# Substitutions in a minibinder against a Thiocapsa LigB subunit

The target is the putative catalytic LigB subunit of an aromatic ring-opening dioxygenase from Thiocapsa.

Target sequence: MTAETITPSAPTRMPTWFIPLLLIFPDADIPVIQLSLLDTLDPVVHLDAGRALASLREEGVLIIGSGMSFHNMRGYGDPRYAPISDDFDRWLTAAVEAEPTRRAQVLAGWADAPSARLSHPPRVEEHLLPLMVVAGAASDDRGRRVFSDRVLETRLSAFCFG

Starting binder: SLLERVRRLLRERGVRGFRVEPLTEPSDDPFAAVVNLVPSPGVDPEEVARAAFEQTKRALRAWKASQ

Folding the sequences together gives this model.
């Protein structure tokens, strides 16, 4: 029951978070289903996919977005990206923590946010879209930034809903 | 099965084009987790998020060091 997991993620190998799940559930066989993102990268469709899966939460399924709040390979380790990632992280945090109906509307427009495309370059934003699926699955639960740190000059954050 | 439940829910909502597959192999990919969710009962979502976040930071630093 408790270890069933769905991960919206880019179509790659198992994400690094799977190992932390084994630490939390050391005796569990952890069945993980990967939900591969759409090539269109449309945030609205990904939010809607999340809503479709929301009822699985009541069946004991954990839904984990496999992605990053900042993903620009050129930006890691570059001090010029400190304010860039801070600006986008601030916007993203406000969006995640907003009232659920407003949250969906704001997240759908993420590409127009401050420093958005410097934080997630065009056509490679697949590391942000898992958050859209999870935010959709969160339904009326409020989001929170639960962890934040500066890593290689850039701001990275983790969010939790409910 | 979870796979069948996921596929059914997406179909019922008319959400098309997502591939839904079991994960079968671990990976050293450093790109992990914006963590999300109301967990199943008995799962602390902040504990999962913390573990994933710390692993992501370690992996990203290791990746950079290998450049």
């Amino acid at each position: 029951m408790t270890a069933e997991t769905i991960t919206p993620s880019a179509p790659t190998r198992m994400p690094t978070w799977f190992i932390p799940l084994l630490l939390i559930f050391p005796d569990a066989d952890i069945p993980v289903i990967q939900l591969s993102l759409l090539d269109t990268l449309d945030p609205v469709v990904h939010l809607d996919a999340g809503r479709a899966l929301a009822s699985l939460r009541e069946e004991g399924v954990l839904i984990i977005g496999s992605g990053m709040s900042f993903h620009n390979m050129r930006g890691y380790g570059d001090p010029r990206y400190a304010p860039i990632s801070d600006d986008f992280d601030r916007w993203l945090t406000a969006a995640v923590e907003a009232e659920p109906t407003r949250r969906a509307q704001v997240l759908a427009g993420w590409a127009d946010a401050p420093s958005a495309r410097l934080s997630h370059p065009p056509r490679v934003e697949e590391h942000l879209l898992p958050l859209m699926v999870v935010a959709g699955a969160a339904s009326d639960d409020r989001g929170r930034r639960v962890f934040s740190d500066r890593v290689l000059e850039t701001r990275l954050s983790a969010f939790c809903f409910g | 099965s979870l796979l069948e439940r996921v596929r059914r829910l997406l179909r019922e909502r008319g959400v098309r084009g997502f591939r839904v597959e079991p994960l079968t192999e671990p990976s050293d990919d450093p790109f992990a987790a914006v963590v999300n969710l109301v967990p199943s009962p008995g799962v602390d979502p902040e504990e999962v998020a913390r573990a994933a976040f710390e692993q992501t930071k370690r992996a990203l630093r290791a990746w950079k060091a290998s450049q």

Every structure here is computed, and every effect on binding is a prediction drawn from the modelled interface, not a measurement.

## 1. F18M

The starting binder is our baseline, and its loop residue Phe18 rests against the target's Leu35, Leu37, Leu38, Val45, His46 and Ala49. Does F18M improve predicted binding?

No, it is roughly neutral, so the baseline stays. Methionine keeps target Leu35, Leu38 and Ala49, apparently enough hydrophobic contact.

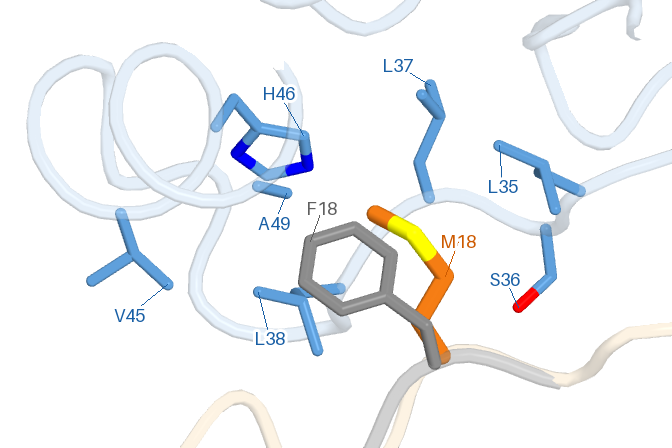
F18M, old side chain gray and new orange, with target Leu35, Leu38 and Ala49 among the blue residues. Dashes in these pictures mark polar contacts in a single prediction; the text goes by what most predictions agree on, which may be fewer bonds.

## 2. A49L, K57N, M64 in place of Lys64

On binder helix 2, Ala49 touches target Phe147, Lys57 forms a salt bridge with target Asp149, and Lys64 hydrogen-bonds to the backbone of target Tyr76. With A49L, K57N and K64M, should we expect binding to be less or more avid?

More avid, by prediction, and this becomes the baseline. Leu49 reaches target Val146, Phe147 and Ala158, Asn57 keeps target Val151 without the bridge, and Met64 lies against target Tyr76 and Leu152. Extra hydrophobic burial may explain it, but the binder also shifts, and no substitution can be credited alone.

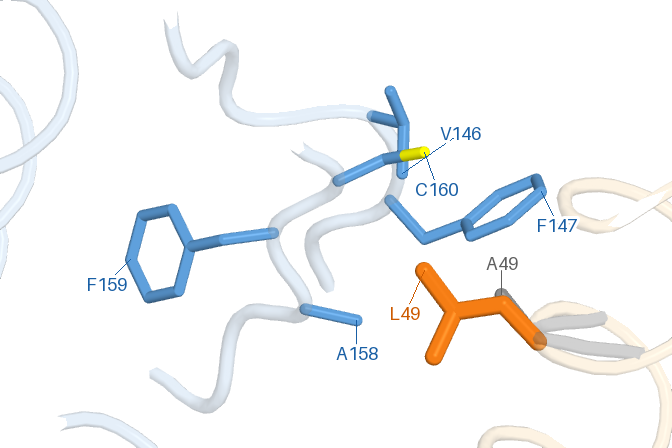
A49L with target Val146, Phe147 and Ala158.

## 3. D29N, F31H, L37E

In a binder loop, Asp29 has no lasting partner and Phe31 grazes target His127. On strand 2, Leu37 contacts target Ile33, Leu53 and Ile63. Are these substitutions likely to hurt?

Yes, they are predicted to. Asn29 and His31 approach target Ser66, while Glu37 loses the leucine's contacts. A charge in that hydrophobic site is a plausible cause.

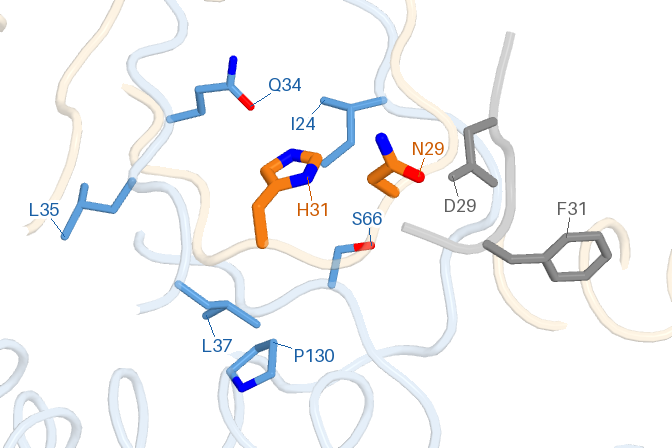
F31H and D29N near target Gln34 and Ser66, with the old binder overlaid on the new pose.

## 4. P22M

Pro22, on binder strand 1, brushes target Val32 and Ile33. Does P22M outperform the baseline?

No, its predicted binding is far worse. Methionine contacts target Pro31 and Ile33, but binder Val34 loses its backbone bond to target Ser66. Proline's rigidity may keep the strands positioned.

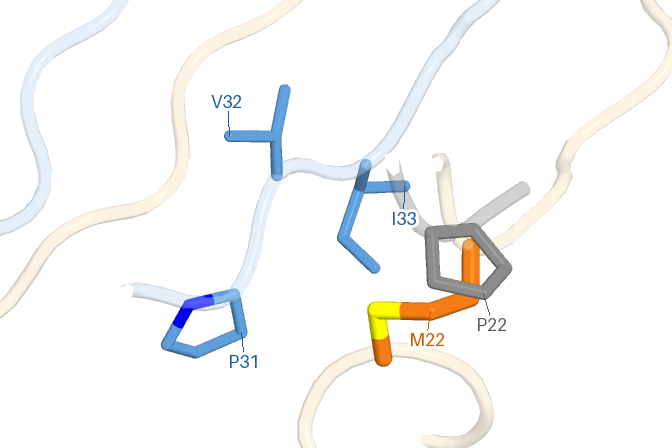
P22M with target Pro31, Val32 and Ile33.

## 5. V20N, V34S, V35Y

On the binder's strands, Val20 skims target Ile33 to Leu35, Val34 meets target Gln34 and Ser66, and Val35 meets target Leu35, Pro130 and Val133. How would you characterise the effect of replacing all three?

Strongly unfavourable: computed binding suffers badly. Asn20 drifts, Ser34 keeps its partners, and Tyr35 trades target Pro130 for Leu37. Polarity at binder position 20 or bulk at 35 may be responsible.

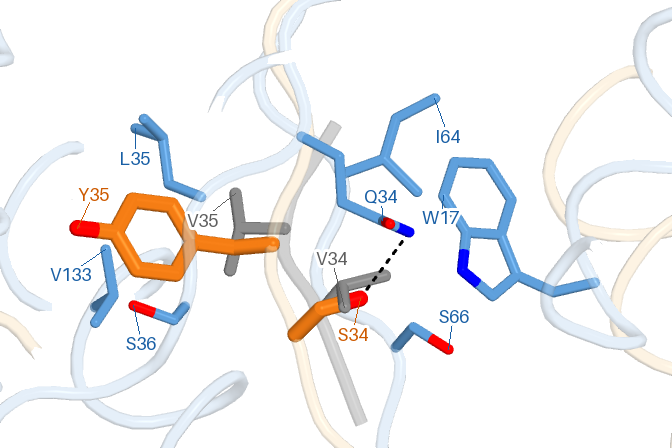
V35Y and V34S with target Gln34, Leu35, Ser66 and Val133.

## 6. L3Y, L9M, L49M

On binder helix 1, Leu3 touches target Ile33, and Leu9 target Leu53 and Leu56. Binder Leu49 covers the patch around target Phe147. Do these substitutions improve predicted binding?

No, they make it much worse. Tyr3 and Met9 keep their partners, while Met49 loses target Phe147. Shape may matter as well as hydrophobicity, though the contacts identify no single cause.

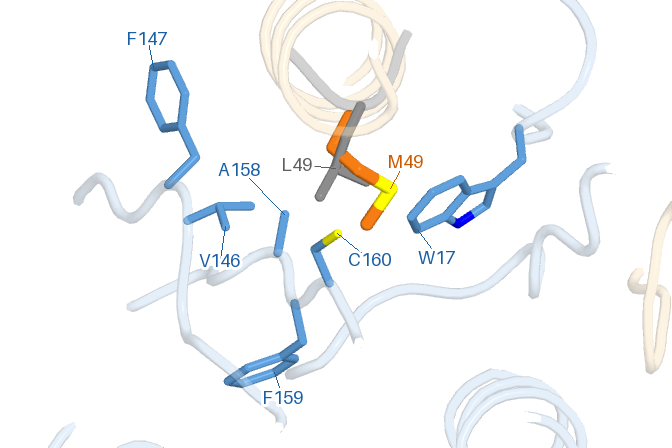
L49M with target Val146, Phe147 and Ala158.

## 7. E21T, L37M, E46D

Binder Glu21 and Leu37 pair by backbone with target Gln34 and Ile33 respectively, and Glu46 on helix 2 grazes target Phe147. Is this variant expected to bind less or more avidly?

Less avidly, in the model. Thr21 keeps its pairing and Asp46 gains a salt bridge to target Arg144, but Met37 loses both pairing and close packing, which probably outweighs the gain.

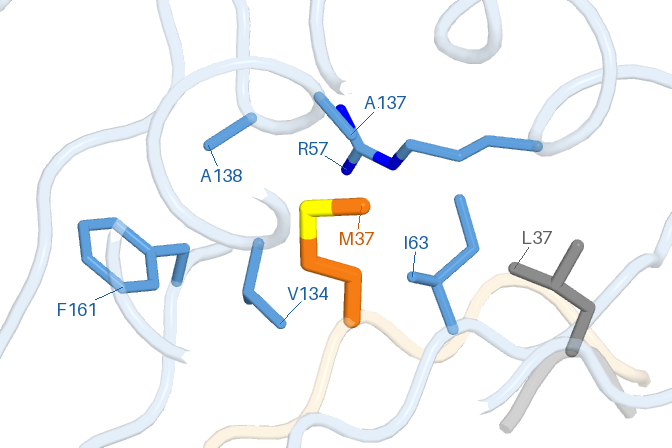
L37M near target Ile63, Val134 and Phe161, with the old binder overlaid on the new pose.

## 8. L9F, F31M, R50K

Binder Leu9 sits against target Leu53 and Leu56, Phe31 near target His127, and Arg50 against target Phe147. Is this trio likely to hurt the interaction?

Yes, the predicted loss is large. Phe9 loses target Leu53, Met31 brushes target Met68, and Lys50 keeps its partner. The ring may fit poorly under helix 1, though it is not tested alone.

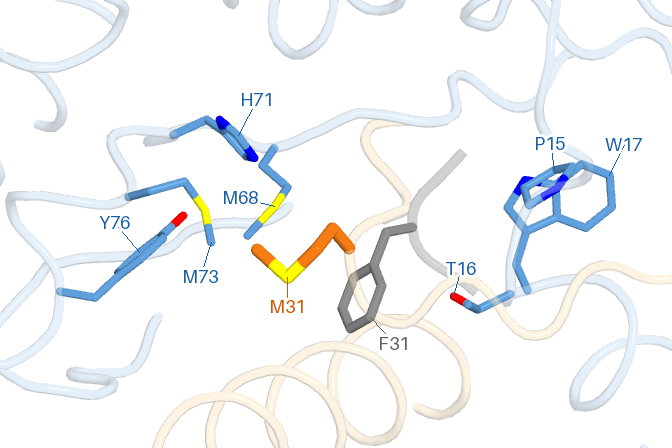
F31M with target Met68, His71 and Met73.

## 9. L49R

Binder Leu49 nestles against target Val146, Phe147 and Ala158. Does L49R outperform the baseline at binding?

No, it is predicted to underperform badly. Arginine only skims target Leu62, Val146 and Cys160. This nonpolar patch presumably cannot repay the cost of stripping water from a charge.

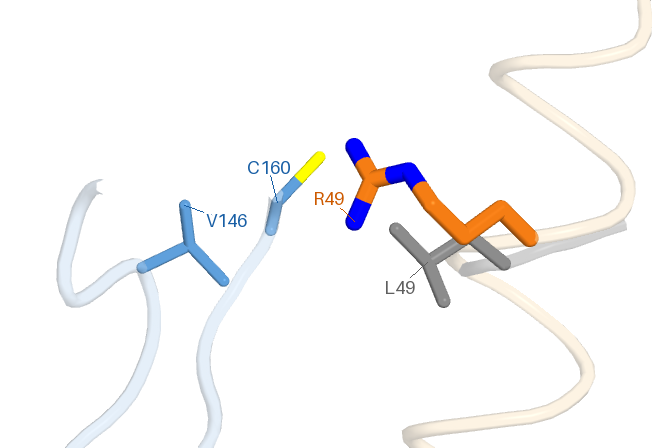
L49R near target Val146 and Cys160, with the old binder overlaid on the new pose.

## 10. V20A

Binder Val20 lightly touches target Ile33, Gln34 and Leu35. What is the effect of V20A?

Neutral: predicted binding is essentially unaltered. Alanine makes the same light contacts, so valine's extra bulk seems dispensable.

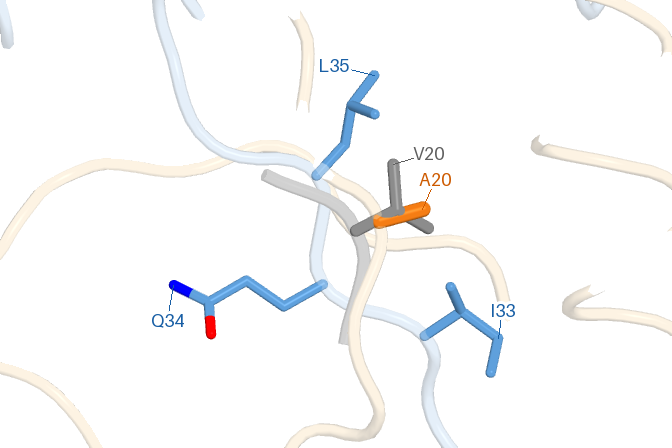
V20A with target Ile33, Gln34 and Leu35.

## 11. L2K, R19L, L49M

Binder Leu2, on helix 1, contacts target Ile33 and Leu56. Arg19 on strand 1 pairs with target Ser36, and Leu49 covers target Phe147. Do these substitutions improve modelled binding?

No, it becomes far worse, and the binder docks differently. Lys2 has no stable partner, Leu19 pairs with target Ile33 and Leu35, and Met49 keeps its patch. A lost hydrophobic anchor and altered strand pairing may both contribute.

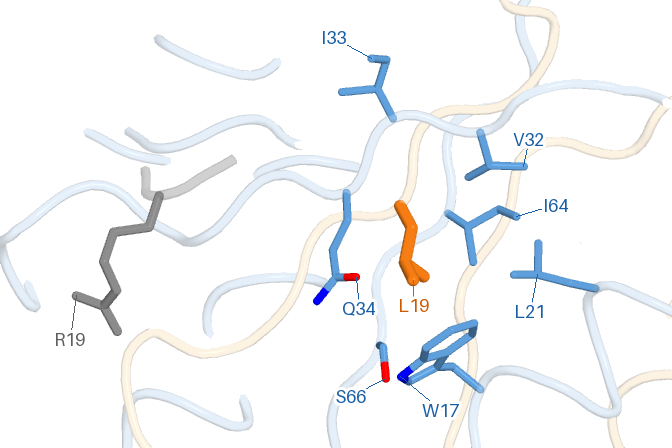
R19L near target Trp17, Gln34 and Ile64, with the old binder overlaid on the new pose.

## 12. F18E

Binder Phe18 fills the pocket around target Leu35, Leu38 and Ala49. Would you expect F18E to bind less or more avidly?

Less avidly, the prediction says. Glutamate retains only target Leu38. Since methionine is tolerated, the pocket seems to need hydrophobicity more than a ring.

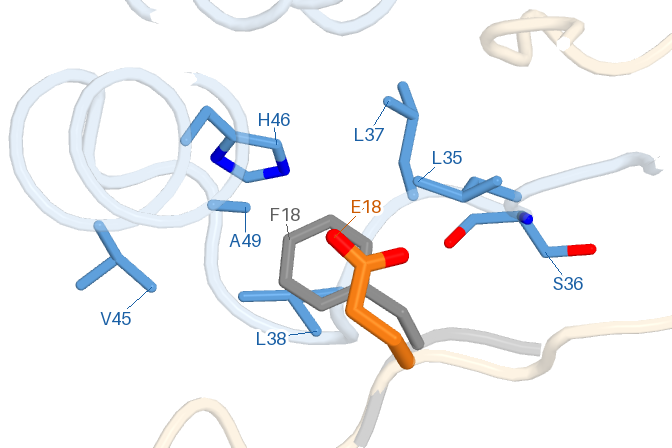
F18E with target Leu35, Leu38, Val45 and Ala49.

## 13. P26V, D28I, A33W

In the binder's long loop, Pro26 and Asp28 lack steady partners, while Ala33 tucks against target Glu126, His127 and Pro130. Are these substitutions likely to hurt?

Yes, predicted binding weakens. Val26 finds target Leu21, Ile28 stays free, and Trp33 moves to target Ile64. Tryptophan may be too large for alanine's niche.

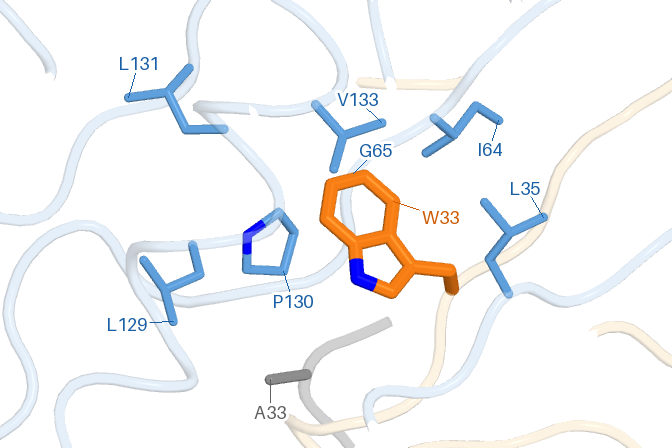
A33W near target Ile64 and Pro130, with the old binder overlaid on the new pose.

## 14. F31K

Binder Phe31 has only glancing contact with target His127. Does F31K outperform the baseline?

No, they are predicted to perform alike. Lysine finds no lasting partner, suggesting that this side chain contributes little.

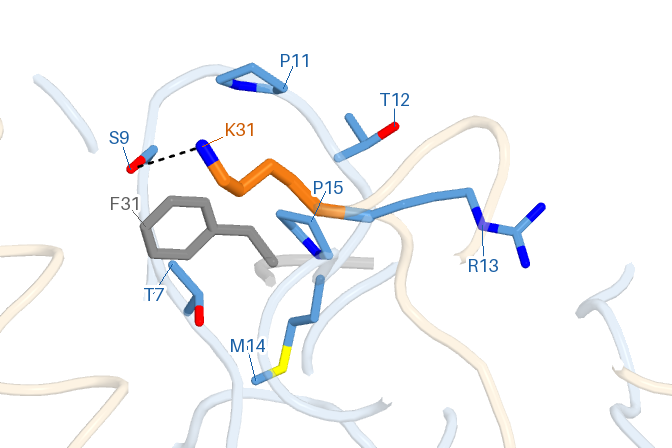
F31K with target Arg13, Met14 and Pro15.

## 15. A32L, N36H, P39L

Binder loop residue Ala32 hydrogen-bonds to target Ser66. On strand 2, Asn36 bonds to target Gln34 and Ile64, and Pro39 touches target Ile30 and Pro31. How would you characterise this variant's effect?

Neutral: computed binding hardly changes. Leu32 only grazes the target, His36 preserves both bonds, and Leu39 pairs with the backbone of target Pro31. Preserved strand pairing may explain the tolerance.

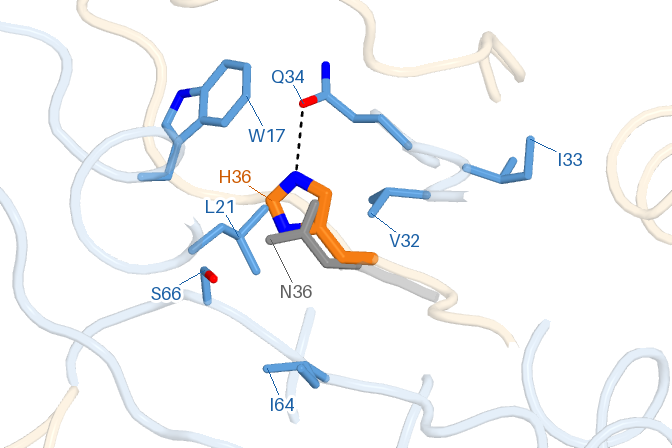
N36H with target Leu21, Val32, Gln34 and Ile64.

## 16. R61L

Arg61, on binder helix 2, bonds to the backbone of target Arg150 and touches target Val151. Does R61L improve predicted binding?

No, it is roughly neutral. Leucine lies against target Val151 and Leu152, perhaps offsetting the lost hydrogen bond.

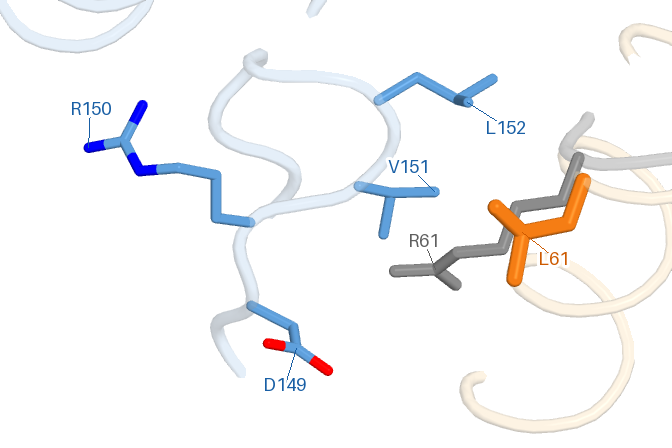
R61L with target Arg150, Val151 and Leu152.

## 17. V34S

Binder Val34 touches target Gln34 and pairs with target Ser66. Should V34S alone bind less or more avidly?

About equally, by prediction. Serine keeps both interactions, which suggests that variant 5's loss involves V20N, V35Y or both.

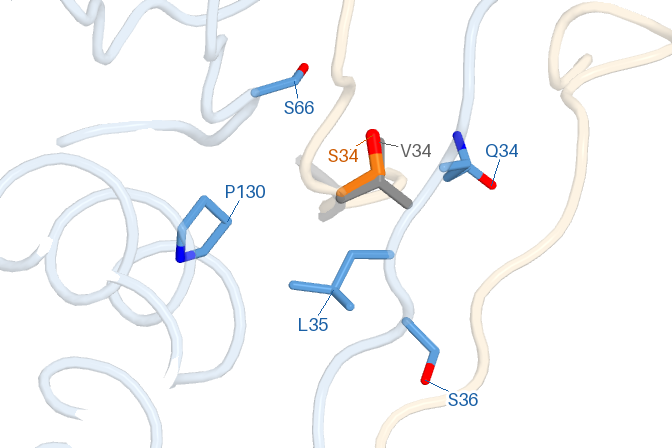
V34S with target Gln34 and Ser66.

## 18. E25M, A33L, R61H

Binder loop residue Glu25 has no regular partner, Ala33 sits by target Pro130, and Arg61 meets target Arg150 and Val151. Is this combination likely to hurt?

Yes, modelled binding falls. Met25 stays free, His61 keeps only target Val151, and Leu33 relocates to target Trp17, Val32 and Gln34. As with tryptophan, bulk at binder position 33 is a suspect, though never isolated.

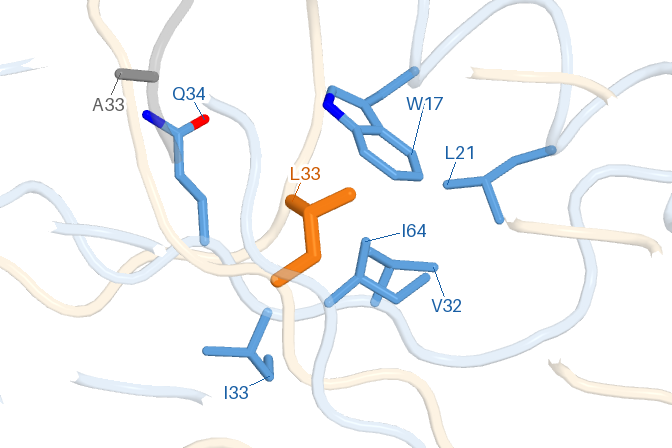
A33L near target Trp17, Val32 and Gln34, with the old binder overlaid on the new pose.

## 19. A52E

Ala52, on binder helix 2, just reaches target Pro20. Does A52E outperform the baseline?

Yes, it is predicted to, and it is carried forward. Glutamate packs against target Pro20, perhaps through its methylene groups. No new salt bridge appears, so the contacts explain the gain only partly.

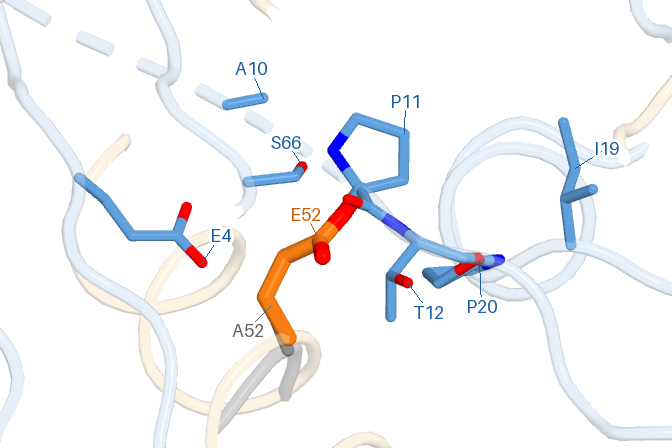
A52E with target Ile19 and Pro20.

## What this target wants

The best design is variant 19, carrying A49L, A52E, K57N and K64M, and its predicted binding is far better than the starting binder's.

Final sequence: SLLERVRRLLRERGVRGFRVEPLTEPSDDPFAAVVNLVPSPGVDPEEVLRAEFEQTNRALRAWMASQ

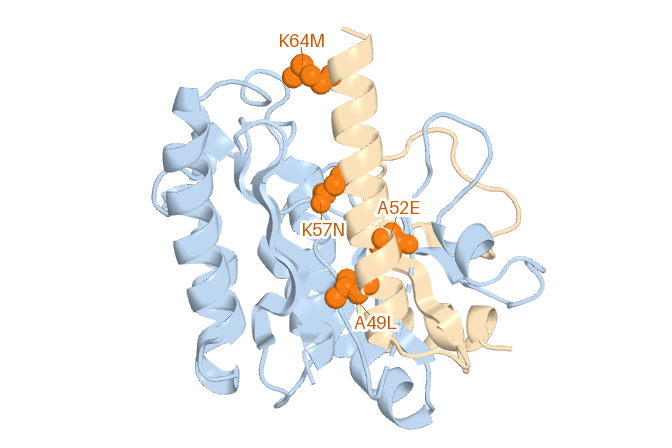
The final complex, target pale blue and binder pale orange, with substituted side chains as orange spheres.

The predictions favor backbone pairing along both binder strands, supported by hydrophobic side chains. On the binder, they favor leucine at 37 against target Ile33 and Ile63, leucine at 49 against target Phe147 and Ala158, and phenylalanine or methionine at 18. Helix 1 appears best served by its leucines at 2, 3 and 9. On helix 2, Glu52 is favored, Asn57 and Met64 accompany Leu49, and Phe53, Leu60 and Trp63 supply packing that no variant tests.

The predictions argue against glutamate at binder position 18, arginine at 49 and methionine in place of Pro22. With less certainty, because the substitutions come in groups, they discourage bulk at 33 and 35 and charge at 2 and 37. Binder positions 31, 34 and 61 each tolerate a change of chemistry and look like the freer places to vary.